User: This site poses a mixed problem: greasy side chains sit among acids and arginines, so a binder has to bury oil without stranding charge. The target is a type III secretion system chaperone from Betaproteobacteria, perhaps only one domain of it, and the binder is a nanobody. Both chains are numbered sequentially from their first residue.
Target: MNTLPIPTGLAELSTKIAVDLSEWATFGRVDLRVDAYPRVILRRGAAGRIEFELHLGALPRLGGEREQLLDRIMLRVTAGAPLRGAAPVLSADGEQLLLQALVRDEHGAALERALEDFLNEADYWTALLRGRV
Starting binder: EVQLVESGGGLVQPGGSLRLSCTASGMTYNRNIMGWYRQAPGNQRELAATIDSIFDTTYADSVKGRFTISRDKNTVYLQMNSLKPEDTAVYYCHLRPLSIFSPPKDYWGQGTQVTVSS

Computed backbone of the complex, before any changes:
């Protein structure tokens, strides 16, 4: 029966979009519900920092298609290395591509900006995963 | 203030083709849905095609296989092939921003006339 502190920026965010602050206080995690947006998970990470996570989609199961896609992902990550943002990662079972980011500045407007930037990056990786870029 | 400028309408014979274009300006957000709606005289405005920031598309059943929507950043195109007289309408460019912190709002162009007639 522990309650976690609510970051000021998260409280401010809850005045603009639906954020279940009691879920954060209880579990250190909240799922954002946004109309046409993919579900974004906010969780309490290392040192109490806010982390973003989003599920981008399933990878090809096996074979050359999977290997080619992972190669493209790695090449694109390498090409974008100066851009500090979100990282595409594999789920623990290796079947899903996820996007994760650590929030650097958790103040109100900065948190909002970080979330918008995260969603923009999610769109890029989603398009790449689907063969659209 | 977001502005949409359409072009490409005109008069064509049945079976002909046209390509519409629409450029959005004045936007401060990257994520959006763009599309084309059409309105024939005496009818309500109806969806023809949409495309979002990840290039997912939707088409009305009446245009599937004949129309192709595409985009390059904030410019959207509608390639209309095998045109029929029933495609005659004013075609409106549409944009809906997908910012989670902005209220939903629809932006419309002034419309461009497409007439399919013998």
């Amino acid at each position: 029966m522990n309650t976690l502190p609510i970051p000021t920026g998260l409280a401010e965010l809850s005045t603009k979009i639906a954020v279940d602050l009691s879920e954060w206080a209880t579990f250190g995690r909240v799922d954002l519900r946004v109309d046409a947006y993919p579900r974004v998970i906010l969780r309490r990470g290392a040192a109490g920092r806010i982390e973003f996570e989003l599920h981008l989609g399933a990878l090809p199961r096996l074979g050359g298609e999977r290997e080619q896609l992972l190669d493209r992902i790695m090449l694109r990550v390498t090409a974008g290395a100066p851009l500090r943002g979100a990282a595409p990662v594999l789920s623990a079972d290796g079947e899903q591509l996820l996007l994760q980011a650590l929030v650097r500045d958790e103040h109100g407007a900065a948190l909002e900006r970080a979330l918008e930037d995260f969603l923009n990056e999610a769109d890029y990786w989603t398009a790449l995963l689907r063969g659209r870029v | 203030e977001v502005q949409l400028v359409e072009s490409g309408g005109g008069l064509v014979q049945p079976g002909g083709s046209l390509r519409l274009s629409c450029t959005a300006s004045g936007m401060t957000y990257n994520r959006n849905i763009m599309g084309w709606y059409r309105q024939a005289p005496g009818n309500q405005r109806e969806l023809a095609a949409t495309i979002d920031s990840i290039f997912d598309t939707t088409y009305a059943d009446s245009v599937k296989g004949r129309f192709t929507i595409s985009r390059d950043k904030n410019t959207v195109y509608l390639q209309m092939n095998s045109l029929k007289p029933e495609d005659t309408a004013v075609y409106y460019c549409h944009l809906r921003p997908l910012s989670i912190f902005s209220p939903p709002k629809d932006y419309w162009g002034q419309g461009t006339q497409v007439t399919v007639s013998s």
What holds them together at the outset?

Advisor: All three CDRs of the binder take part. In CDR3, F101 packs against the target's L13, K16, I17, E112, L115 and E116, while I100 lies against V34, Y37, L115 and L119. In CDR1, R31 forms a salt bridge with D123. In CDR2, I54 and F55 both make backbone H-bonds to R132, and D56 pairs with R130 and R132. The structures here, and every change in binding we discuss, are a computational model's predictions, not observations.

User: If we introduce F to Y at position 55 and F to D at position 101, should we expect the binder to improve?

Advisor: No, expect a decline, so the starting design remains the running best. The model finds no reliable pose for this variant, so its new contacts can't be read. F55 had packed on R132, and F101 had filled the greasy patch around L13, I17 and L115. An acid at 101 probably suits that patch poorly, with E112 and E116 also close, but the two mutations aren't separated.

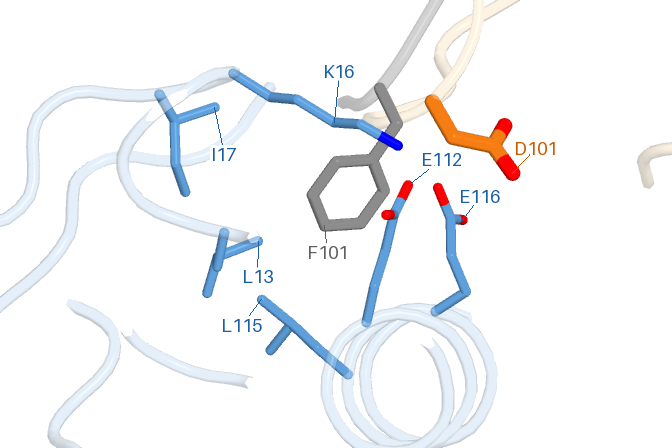
F to D at position 101, with the old side chain in gray, the new one in orange and target residues L13, K16, I17, E112, L115 and E116 in blue. In every panel, a dashed line is a polar contact in that particular model; the text goes by what most predictions agree on, which may be fewer bonds.

User: Is the variant with R to H at position 31, F to P at position 55 and F to R at position 101 predicted to retain, exceed or fall short of the binding of the running best?

Advisor: It's predicted to fall short, and the starting design stays in place. Again no dependable pose emerges. R31 had its salt bridge with D123 and also touched Y37, L119 and N120; F55 had packed on R132. Arginine at 101 could in principle pair with E112 or E116, but it gives up the aromatic ring that lay against the greasy residues. That may be part of the loss, though three mutations share it.

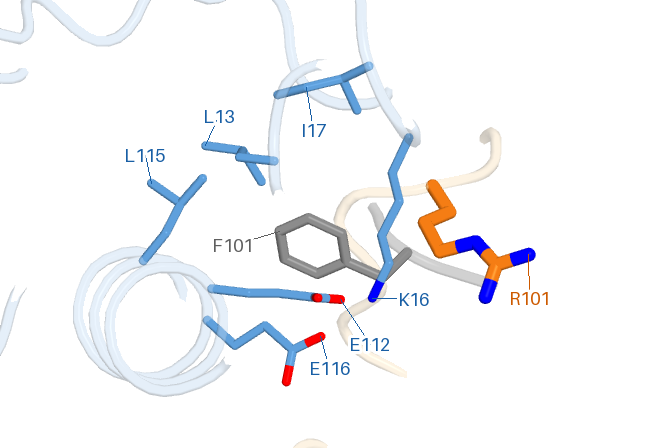
F to R at position 101, shown with target residues L13, K16, I17, E112, L115 and E116.

User: Predicted gain, loss or no change from I to A at position 54 with F to M at position 55?

Advisor: Gain, and this variant becomes the running best. A54 is smaller but still touches D123 and T126 and keeps its backbone H-bond to R132. M55 loses the backbone H-bond F55 made to R132, yet packs on A127, R132 and V133. Methionine's long, nonpolar side chain plausibly suits that spot. Elsewhere R31 gains a salt bridge with E116, while D56 loses its pairing with R130. The two mutations came together, so neither earns sole credit.

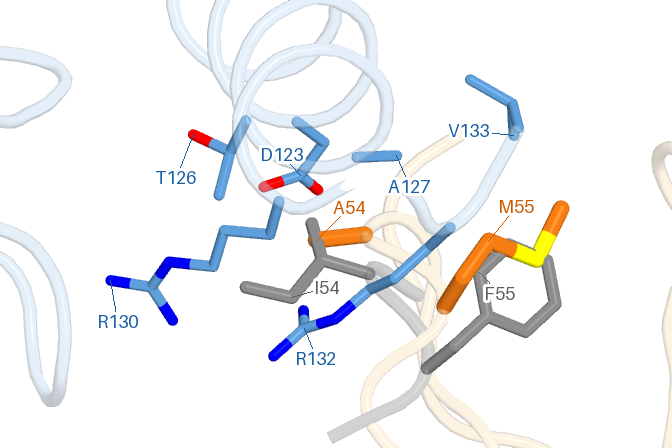
I to A at position 54 and F to M at position 55, beside target residues D123, T126, A127, R130, R132 and V133.

User: What are L to K at position 98 and P to D at position 104 likely to do to binding?

Advisor: Likely diminish it severely, by the model's reckoning, so the running best is unchanged. Both positions are in CDR3, and neither L98 nor P104 has a steady contact with the target beforehand. The variant has no trustworthy pose either, so the contacts don't explain the drop or say which mutation is responsible.

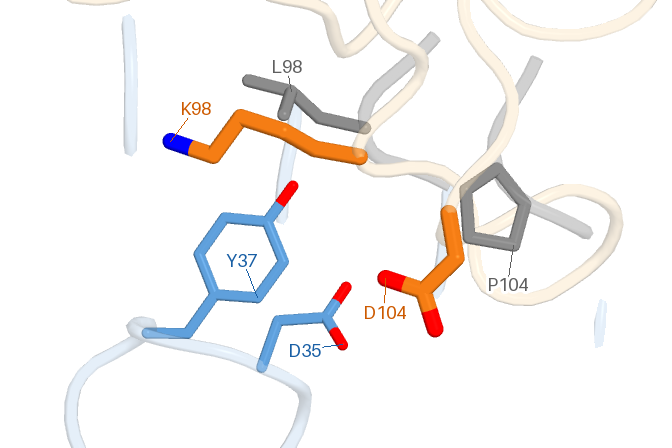
L to K at position 98 and P to D at position 104, with target residues D35 and Y37 nearby.

User: If we introduce R to F at position 31 and A to Q at position 54, should we expect improvement?

Advisor: No, expect a steep decline; neither mutation is carried forward. R31 now has its salt bridge with E116 and packs on Y37, L119 and N120, while A54 sits against D123 and T126. Phenylalanine can stack but carries no charge to answer the target's acids, which may be costly. The pose is too uncertain to show what Q54 does, and the two effects can't be divided.

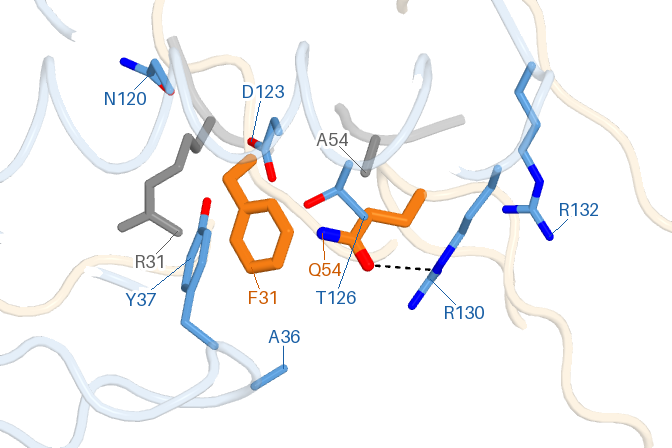
R to F at position 31 and A to Q at position 54, among target residues A36, Y37, N120, D123, T126, R130 and R132.

User: Is F to K at position 101, on its own, predicted to retain, exceed or fall short of the running best?

Advisor: It falls far short in the model, and F101 stays. Because this mutation is alone, the predicted loss belongs to position 101. Lysine brings a charge that could answer E112 or E116, but it lacks the ring that packs on L13, I17 and L115. Losing that greasy contact is the likely reason, although no confident pose is available to confirm it.

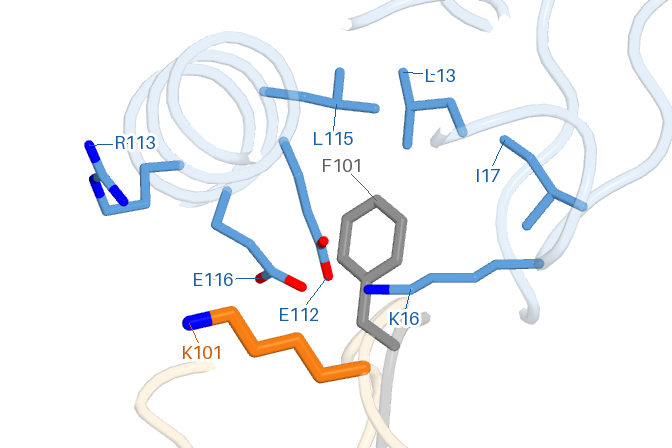
F to K at position 101, facing target residues L13, K16, I17, E112, R113, L115 and E116.

User: Predicted gain, loss or no change from S to T at position 53?

Advisor: A large gain, and T53 joins the running best. In CDR2, S53 only packs on D123; T53 keeps that contact and adds an H-bond to the same residue. Threonine retains serine's hydroxyl and adds a methyl group, so a better-held polar contact is a reasonable inference. With a single mutation, the predicted gain is its own.

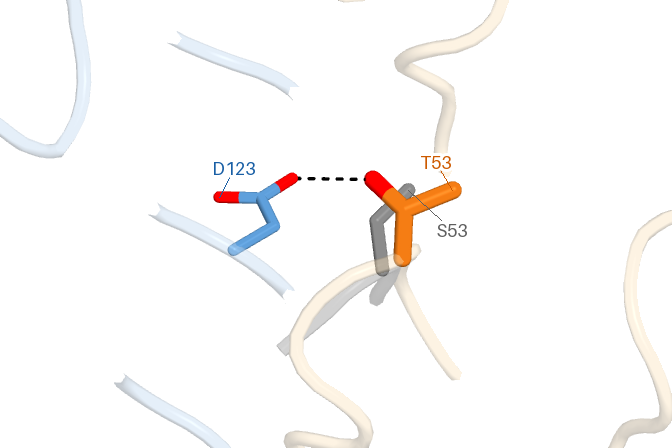
S to T at position 53, next to target residue D123.

User: What's R to N at position 31 likely to do to binding?

Advisor: Likely diminish it greatly, so R31 is kept. At this stage R31 has salt bridges with both E116 and D123 and packs on L119 and N120. Asparagine is shorter and neutral, so it can't replace those charge pairs, which probably explains the predicted loss. The new pose is unreliable, but the mutation stands alone, so the result points squarely at this position.

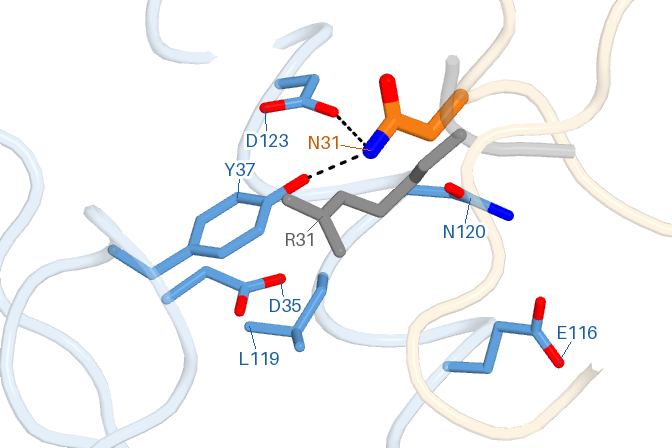
R to N at position 31, with target residues D35, Y37, E116, L119, N120 and D123.

User: If we introduce M to E at position 55, D to F at position 56 and L to S at position 98, should we expect the binder to improve?

Advisor: No, expect a sharp decline, and the running best stands. M55 packs on A127, R132 and V133, D56 packs on R132, and L98 has no steady contact. Glutamate could attract R132 but is a poor match for A127 and V133, while phenylalanine removes the acid at 56. Either might contribute; with no dependable pose, the three mutations can't be untangled.

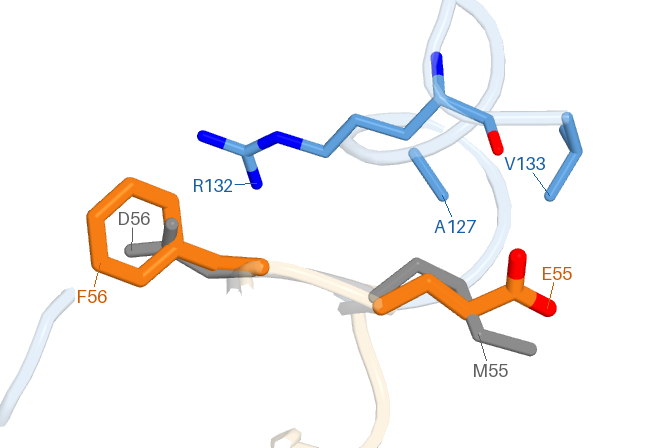
M to E at position 55 and D to F at position 56, laid onto the earlier design's pose near target residues A127, R132 and V133.

User: Is the variant with I to T at position 33, L to K at position 98 and I to V at position 100 predicted to retain, exceed or fall short of the running best?

Advisor: It's predicted to exceed it, and all three mutations are carried forward. K98 forms a salt bridge with D123, a sensible pairing of opposite charges, while R31 gives up its own with that residue. V100 still packs on I17 and gains a backbone H-bond to D35. T33, in CDR1, has no steady target contact, as was true of I33. The gain belongs to the set; K98 also appeared in a variant that fell far short, alongside D104 and in an earlier background.

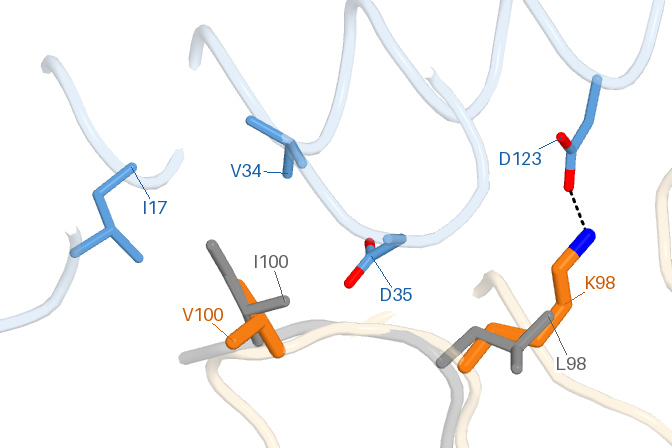
L to K at position 98 and I to V at position 100, near target residues I17, V34, D35 and D123.

User: Predicted gain, loss or no change from Y to F at position 29 with S to D at position 99?

Advisor: Loss, so Y29 and S99 remain. Y29 H-bonds to E112 and packs on E112, R113 and E116; F29 has no steady contact. S99 H-bonds to E116, whereas D99 places a second negative charge beside it, a likely source of repulsion. V100 picks up contacts with V34 and E116 but leaves I17. The two mutations' shares remain unknown.

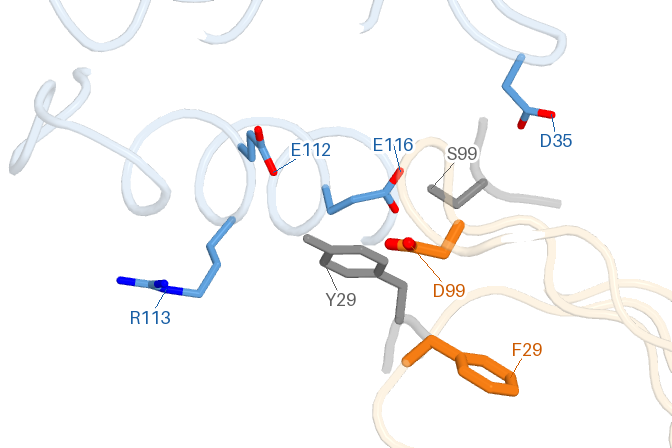
Y to F at position 29 and S to D at position 99, around target residues D35, E112, R113 and E116.

User: What's Y to K at position 29 likely to do to binding?

Advisor: Likely diminish it, and Y29 stays. K29 has only a marginal contact with N120, in place of tyrosine's H-bond to E112 and its packing there. Lysine has no aromatic ring, which may be why that packing goes. Further off, K98 loses its salt bridge with D123, and A54's backbone H-bond moves from R132 to R130. This mutation is alone, so the predicted loss traces to position 29.

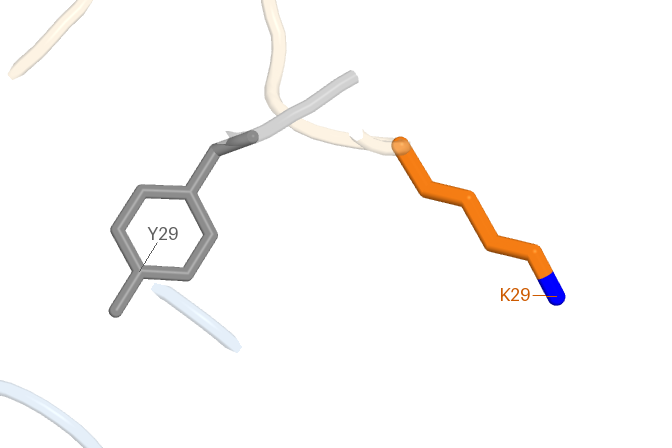
Y to K at position 29, with the old binder laid onto the new pose and no target residue close enough to be drawn.

User: If we introduce A to R at position 54, S to R at position 99 and F to L at position 101, should we expect improvement?

Advisor: No, expect a marked decline; the running best holds. A54 packs on D123 and bonds through its backbone to R132, S99 H-bonds to E116, and F101 fills the greasy patch. Leucine is still nonpolar but lacks the ring, and R54 would put positive charge near R132. Either could hurt, but the pose is unreliable and the blame can't be assigned.

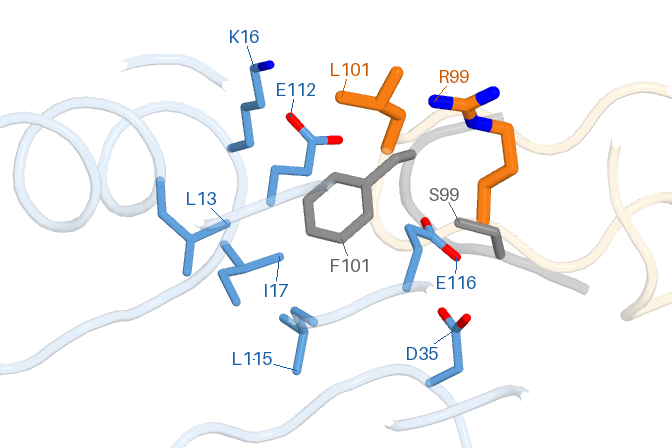
S to R at position 99 and F to L at position 101, with target residues L13, K16, I17, D35, E112, L115 and E116.

User: Is the variant with D to Q at position 56 and F to K at position 101 predicted to retain, exceed or fall short of the running best?

Advisor: It falls far short in the prediction, so both original residues stay. K101 packs only on E112, losing F101's other five partners, and Q56 touches R130 instead of R132. The whole pose shifts, and Y29 loses its H-bond to E112. The missing greasy contact at 101 is a likely factor, in line with the same mutation tested alone, but Q56 may add to the loss.

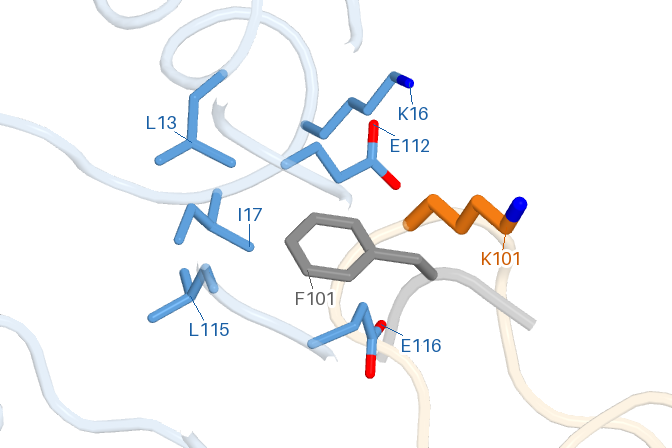
F to K at position 101, with target residues L13, K16, I17, E112, L115 and E116.

User: Predicted gain, loss or no change from T to M at position 28, Y to G at position 29 and S to D at position 99?

Advisor: A large loss, and none is adopted. T28 loses its backbone H-bond to R113, and G29, with no side chain, keeps none of tyrosine's contacts. D99 again sits close to E116 with like charge. Loss of the tyrosine and that repulsion both plausibly matter, but the variant doesn't rank them.

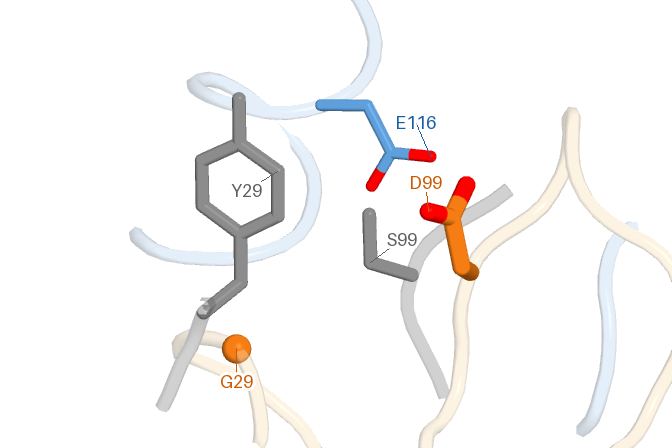
Y to G at position 29 and S to D at position 99, with the old binder laid onto the new pose near target residue E116.

User: What are T to I at position 28, V to D at position 100 and F to Y at position 101 likely to do to binding?

Advisor: Likely diminish it heavily, leaving the running best as it was. D100 H-bonds to the backbone of D35 but brings its negative charge close to that acid, a probable penalty. Y101 gains an H-bond to E116, yet keeps only K16 and I17 of F101's packing partners. I28 loses the backbone H-bond to R113, and the pose shifts. No single mutation can be blamed.

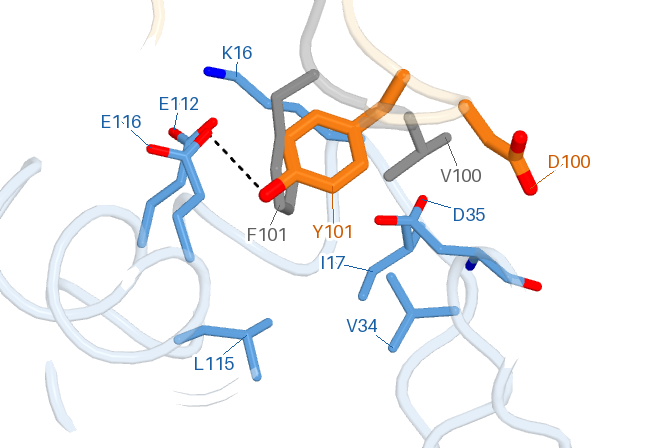
V to D at position 100 and F to Y at position 101, among target residues K16, I17, V34, D35, E112, L115 and E116.

User: Which design is the overall best, then?

Advisor: It's the variant that brought in T33, K98 and V100, on top of T53, A54 and M55. It is predicted to bind far better than the starting design, with a confident modelled interface.
Final binder: EVQLVESGGGLVQPGGSLRLSCTASGMTYNRNTMGWYRQAPGNQRELAATIDTAMDTTYADSVKGRFTISRDKNTVYLQMNSLKPEDTAVYYCHLRPKSVFSPPKDYWGQGTQVTVSS

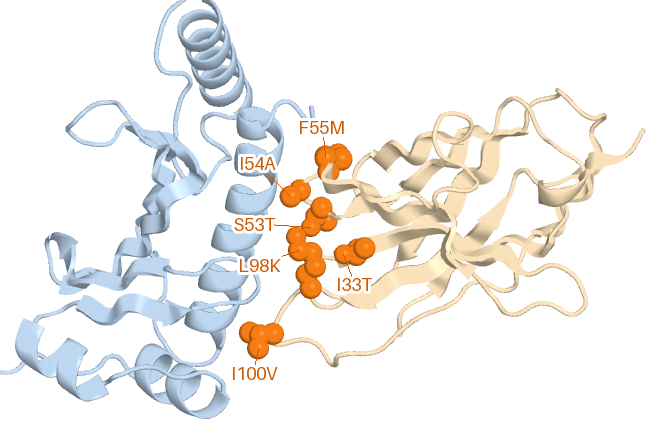
The whole final complex, with the target in pale blue, the binder in pale orange and the side chains that differ from the start as orange spheres.

User: So what does this target want from a binder?

Advisor: The predictions favor an aromatic, nonpolar anchor at 101: phenylalanine for the patch formed by L13, I17 and L115. Lysine alone fails there, and D, R, L and Y all sit in losing combinations. They also favor arginine at 31 to answer the target's acids, since asparagine alone costs a great deal. Tyrosine suits 29, where lysine alone is worse, and threonine at 53 is the clearest single gain, through D123.

Other lessons are softer because mutations came together. A small residue at 54 and methionine at 55 look favorable as a pair. Lysine at 98 can pair with D123, and valine at 100 fits near I17, but their separate worth is unknown. Keeping S99 and D56 also seems prudent.

What to avoid, on these predictions, is a charge in place of the ring at 101, the loss of positive charge at 31, and probably new acids at 99 or 100, close to E116 and D35.